# Fitting a minibinder to a fungal histidine phosphotransfer protein

How does a small protein grip a helical surface where hydrophobic side chains lie among glycines, serines and charged groups? It must cover the nonpolar patches without stranding polar groups away from water. This site on a fungal histidine phosphotransfer protein poses that problem.

Target sequence: MDDEDDHEFSHSIVLDYFKQAETTFEDMDIALEAKNLRELSRLGHFLKGSSAAIGLRKVKATCEKIQNIGNCKDGENVLTVKDALSRIIPLLPQVKAEYFEAEEYLKTFYEEQEGR

Starting binder, 67 residues: QSLYNLTKEEAAEYYEKLKRAFRELKKAEKSGDEEKAKELRQEVADFFTALVDYFADNDDSEFFLLN

At the start, binder helix 1 lies against target E8, F9 and S12, helix 2 crosses the target stretch from H45 to A53, and the following loop reaches target S10, V14, I54 and G55. All structures and binding outcomes here are computed predictions, with no assay behind them. Each mutant is compared with the baseline, the best design up to that point.

## 1. L18M

The L18M mutant is predicted to bind better. In helix 1, leucine and methionine both rest against target F9. Elsewhere, binder F48 gains contact with target Q20 and binder L66 with target I13, while binder K26 leaves target E8. The flexible, unbranched methionine may let the interface settle differently. L18M enters the baseline.

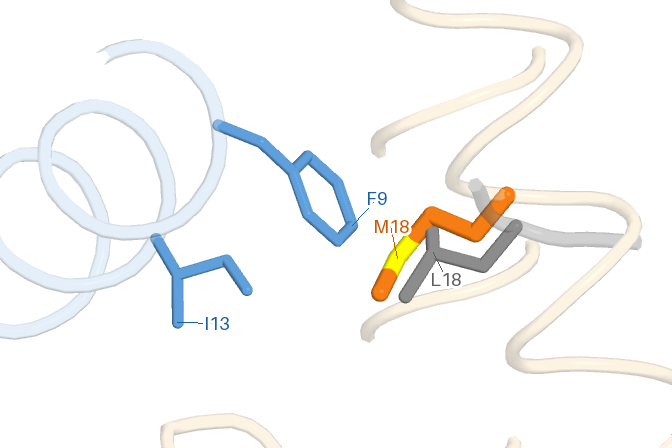
L18M beside target F9 and I13, with the old side chain gray, the new one orange and target residues blue. These views use one predicted model apiece and draw its polar contacts as dashes; a bond that most other predictions lack is treated as absent in the text.

## 2. F55W

Against the baseline, F55W gives weaker predicted binding. In helix 2, phenylalanine covers target G49, A52 and A53. Tryptophan loses A52, and binder L66 separates from target S10, I13 and V14. The larger ring may fit poorly over these small residues and displace the loop. F55 stays.

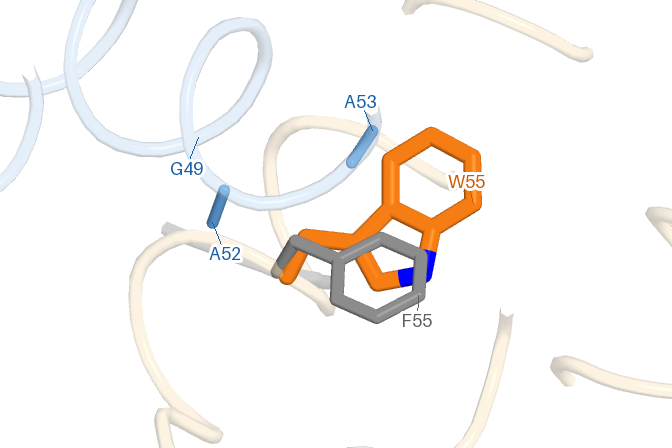
F55W with target G49, A52 and A53.

## 3. F64N

With F64N, the binder's modelled grip tightens. Phenylalanine at this loop position touches only target G55, whereas asparagine also reaches I54. Binder K26 regains target E8, though binder L66 loses target I13. A compact polar side chain may let this part of the loop sit closer. F64N is carried forward.

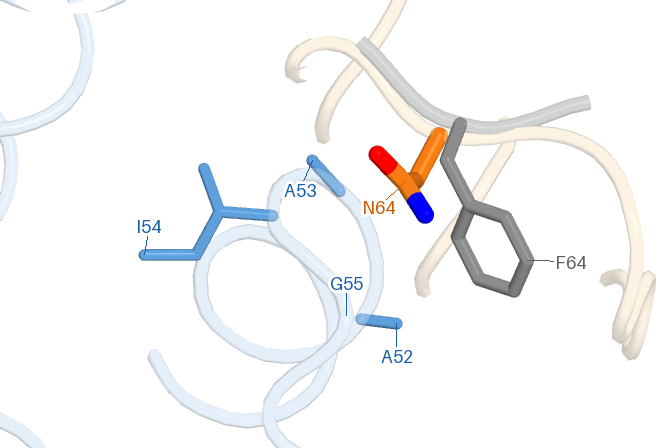
F64N with target A52, A53, I54 and G55.

## 4. F48K, D59E and L65V

The binder with F48K, D59E and L65V is expected to bind less avidly than the baseline. In helix 2, F48 only grazes target I13 and Q20, while lysine forms a salt bridge with target D16 and a hydrogen bond to Q20. In the loop, E59 keeps the salt bridge to target K60 but lies near the like charge of target E64. Binder V65 retains target I13 and the backbone hydrogen bond to target A53, but its packing shifts from A53 to I54.

Binder K19 also gains a salt bridge to target D6, while binder K26 and V52 lose target E8 and F46, respectively. Repulsion and lost packing may outweigh the new polar bonds, though no single mutation can be blamed. None is kept.

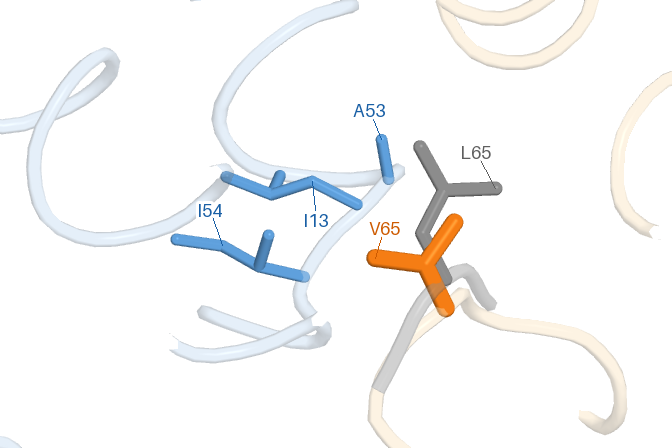
L65V with target I13, A53 and I54.

## 5. K36R

K36R brings no change from the baseline in predicted binding. Neither lysine nor arginine at this helix 2 position makes lasting contact with the target, and the charge is conserved. K36 remains.

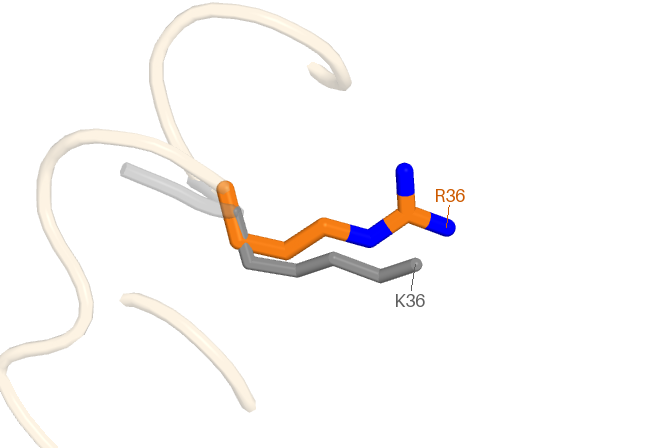
K36R, with no target residue near enough to draw.

## 6. F55L, A56P and L66F

The mutant combining F55L, A56P and L66F is predicted to bind far worse. In the baseline, binder F55 covers target G49, A52 and A53, and binder L66 meets target S10, V14 and I54. Binder A56 touches target H45 and makes a backbone hydrogen bond to target K48.

The mutant cannot be placed reliably on the target, so its contacts are unknown. Proline lacks an amide hydrogen and could distort helix 2, but its effect is not isolated here. The baseline stands.

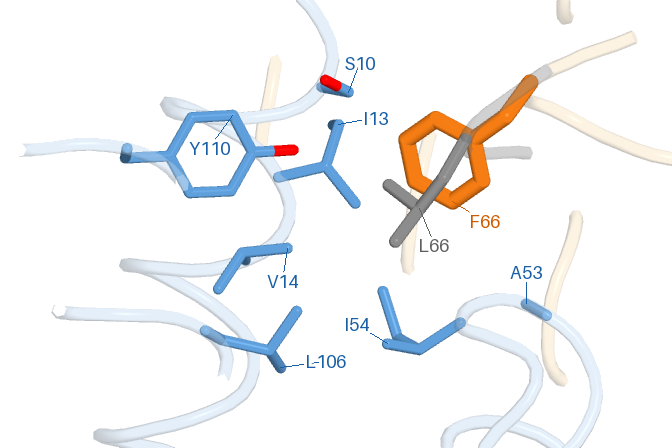
L66F with target S10, I13, V14, A53, I54, L106 and Y110.

## 7. N64Y

For N64Y, computed binding is worse. Asparagine in the loop touches target I54 and G55, but tyrosine keeps only G55, just as the original phenylalanine does. Both aromatic residues fare worse than asparagine, suggesting that a bulky ring suits this position poorly. N64 is retained.

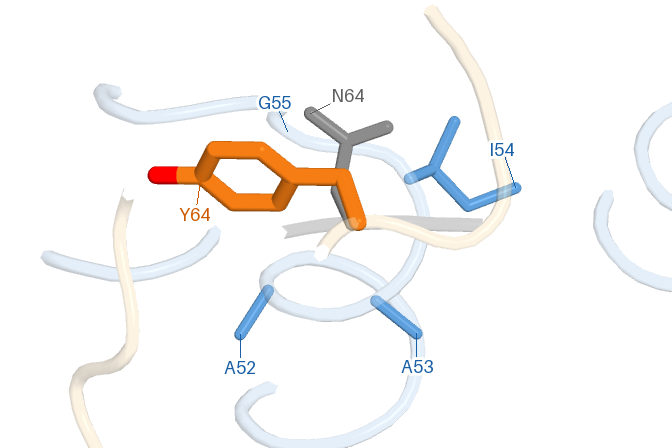
N64Y with target A52, A53, I54 and G55.

## 8. F48Y

Compared with the baseline, F48Y gives stronger predicted binding. Where phenylalanine in helix 2 merely brushes target I13 and Q20, tyrosine lies against Q20 and hydrogen-bonds to it. Pairing the added hydroxyl with the glutamine amide plausibly explains the gain, even though binder F55 loses target G49 and binder N64 loses target G55. F48Y joins the baseline.

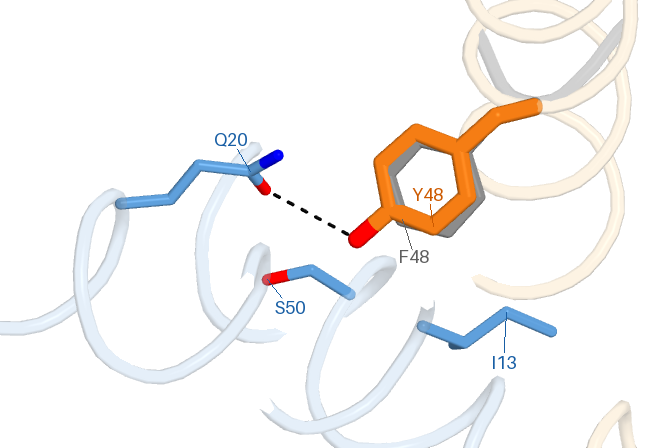
F48Y with target I13, Q20 and S50.

## 9. K36R

On the updated baseline, K36R neither tightens nor loosens the modelled grip. Once more, neither side chain engages the target steadily, as expected if this part of helix 2 lies outside the interface. The mutation is dropped.

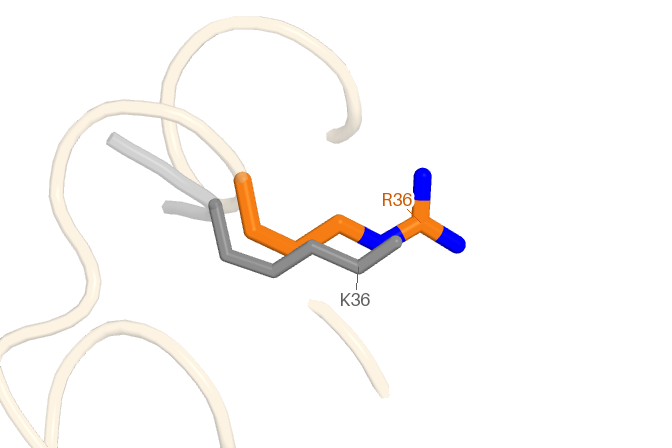
K36R, with no target residue within drawing range.

## 10. E62G

The binder with E62G is expected to bind about as avidly as the baseline. Neither residue holds a target contact. Glycine removes a negative charge and allows the loop more freedom, apparently with little net effect. E62 stays.

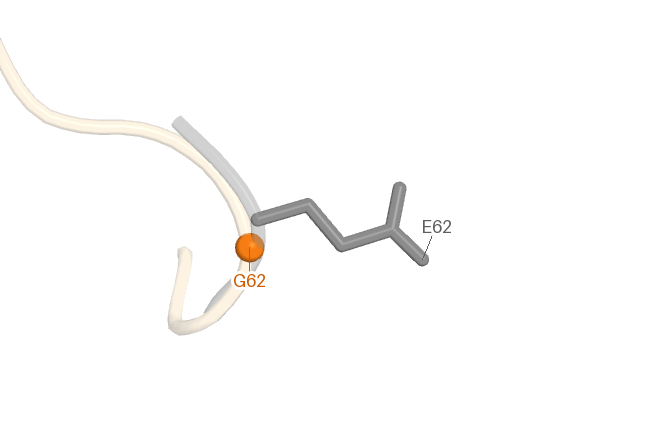
E62G, with no target residue close enough to show.

## 11. Q1S

Q1S leaves predicted binding essentially unchanged. The binder's N-terminal glutamine touches target H45, while the shorter serine has no persistent contact. Chain ends are often mobile, which may explain why this contact seems dispensable. The baseline keeps Q1.

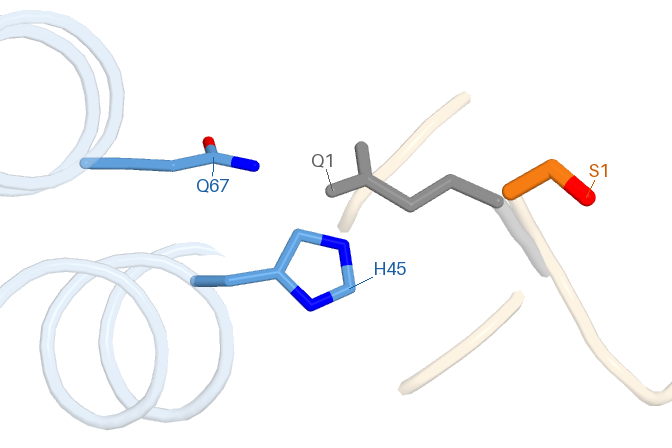
Q1S with target H45 and Q67.

## 12. M18K, V52N and D57Q

The mutant carrying M18K, V52N and D57Q is predicted to bind much worse. In helix 1, M18 lies against target F9 and I13, whereas lysine only skims F9. In helix 2, N52 keeps valine's contacts with target G49 and S50, but Q57 loses aspartate's hydrogen bond to target H45.

Reduced hydrophobic packing, burial of a polar amide and the lost hydrogen bond could each contribute, and their shares cannot be separated. All three mutations are discarded.

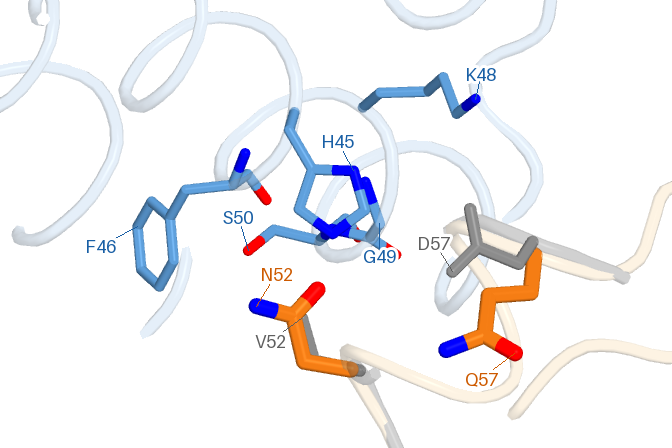
V52N and D57Q with target H45, F46, K48, G49 and S50.

## 13. F22L

For F22L, the modelled interface binds worse. The helix 1 phenylalanine spans target E8, F9 and S12, but leucine reaches only F9. Binder M18 also loses target I13. Leucine is hydrophobic too, so the ring's breadth is probably what matters. F22 remains.

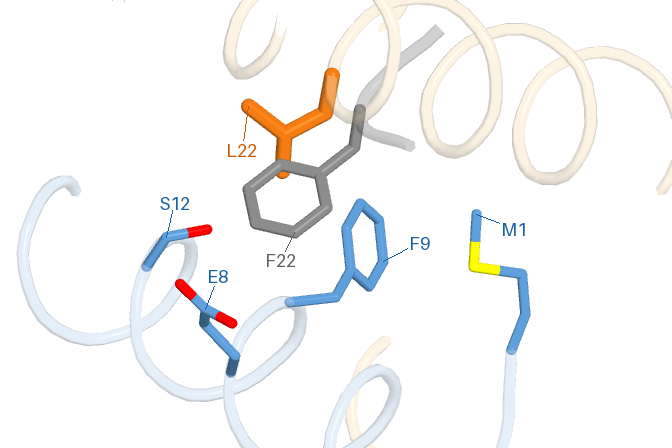
F22L with target M1, E8, F9 and S12.

## 14. Y15K, D53K and F55L

Together, Y15K, D53K and F55L give stronger predicted binding than the baseline. In helix 1, K15 gives up tyrosine's contact with target F9. In helix 2, binder position 53 has no stable target contact before or after, and L55 covers target A52 and A53 as phenylalanine does.

Elsewhere, binder Y48 gains target I13 as binder M18 loses it, binder N64 shifts from target I54 to A53, and binder D59 approaches the like charge of target E64. These mixed contacts do not clearly explain the gain, and no one mutation can take the credit. All three are carried forward.

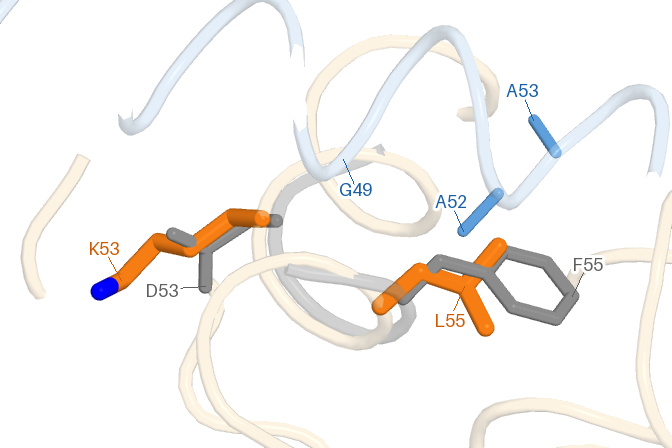
F55L and D53K with target G49, A52 and A53.

## 15. L66F

With L66F, the predicted grip stays about the same. Phenylalanine preserves this loop position's contacts with target S10, V14 and I54 and adds I13, while binder V52 loses target F46. The patch appears to accept either hydrophobic side chain, and L66 is kept.

Since L66F is tolerated here and F55L is part of the baseline, A56P becomes the likeliest cause of mutant 6's large loss, although the backgrounds differ.

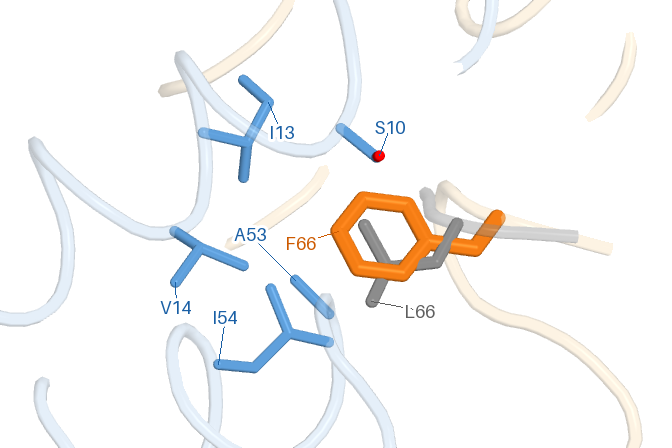
L66F with target S10, I13, V14, A53 and I54.

## 16. F22L

The binder with F22L is expected to bind less avidly than the current baseline. Leucine again keeps target F9 but loses E8 and S12. Binder K26 trades packing against target E8 for a salt bridge with it, and binder Y48 loses target I13. The same outcome in two backgrounds strengthens the case for a broad ring here in helix 1. F22 is retained.

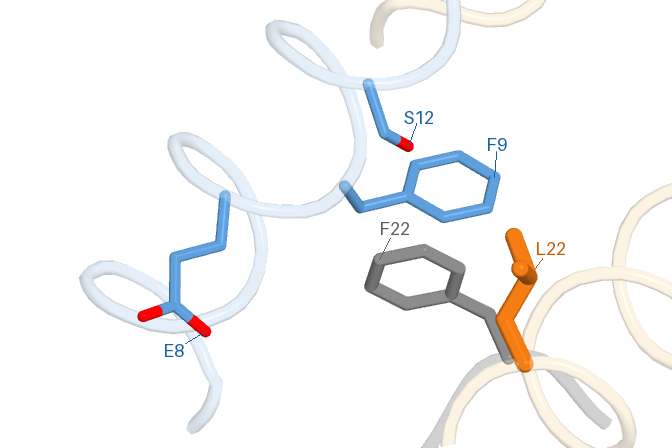
F22L with target E8, F9 and S12.

## What the target favors

The best design is mutant 14, which carries Y15K, L18M, F48Y, D53K, F55L and F64N and is predicted to bind far better than the start, with a confidently modelled interface.

Final binder: QSLYNLTKEEAAEYKEKMKRAFRELKKAEKSGDEEKAKELRQEVADFYTALVKYLADNDDSEFNLLN

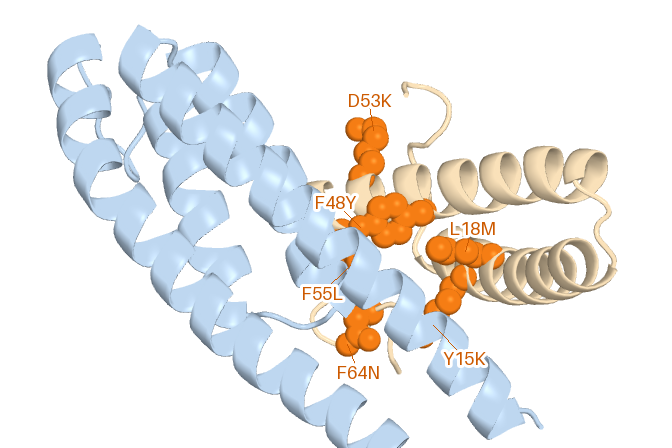
The final complex, with the target pale blue, the binder pale orange and side chains that differ from the start shown as orange spheres.

On helix 1, the predictions favor enclosing target F9 with binder M18, K19 and F22, with flexible methionine at 18 and an aromatic ring at 22 that also spans target E8 and S12. Binder R23 and K26 border this patch at target D5 and E8.

On helix 2, they favor tyrosine at binder position 48, which combines packing with a hydrogen bond to target Q20. Modestly sized hydrophobic residues, binder V52 and L55, cover target F46, G49, S50, A52 and A53. Binder A56 and D57 supply hydrogen bonds to target K48 and H45, respectively.

In the loop, they favor compact asparagine at binder position 64, alongside the backbone hydrogen bond from binder L65 to target A53. Either leucine or phenylalanine at binder position 66 serves against target S10, V14 and I54.

The predictions argue against leucine at binder position 22, tryptophan at 55 and aromatic rings at 64. On evidence from combined mutations only, they also caution against proline at 56 and against making 18 and 52 polar while giving up D57. New salt bridges alone do not ensure better predicted binding, as the mutants that gain them here also lose packing and fare worse.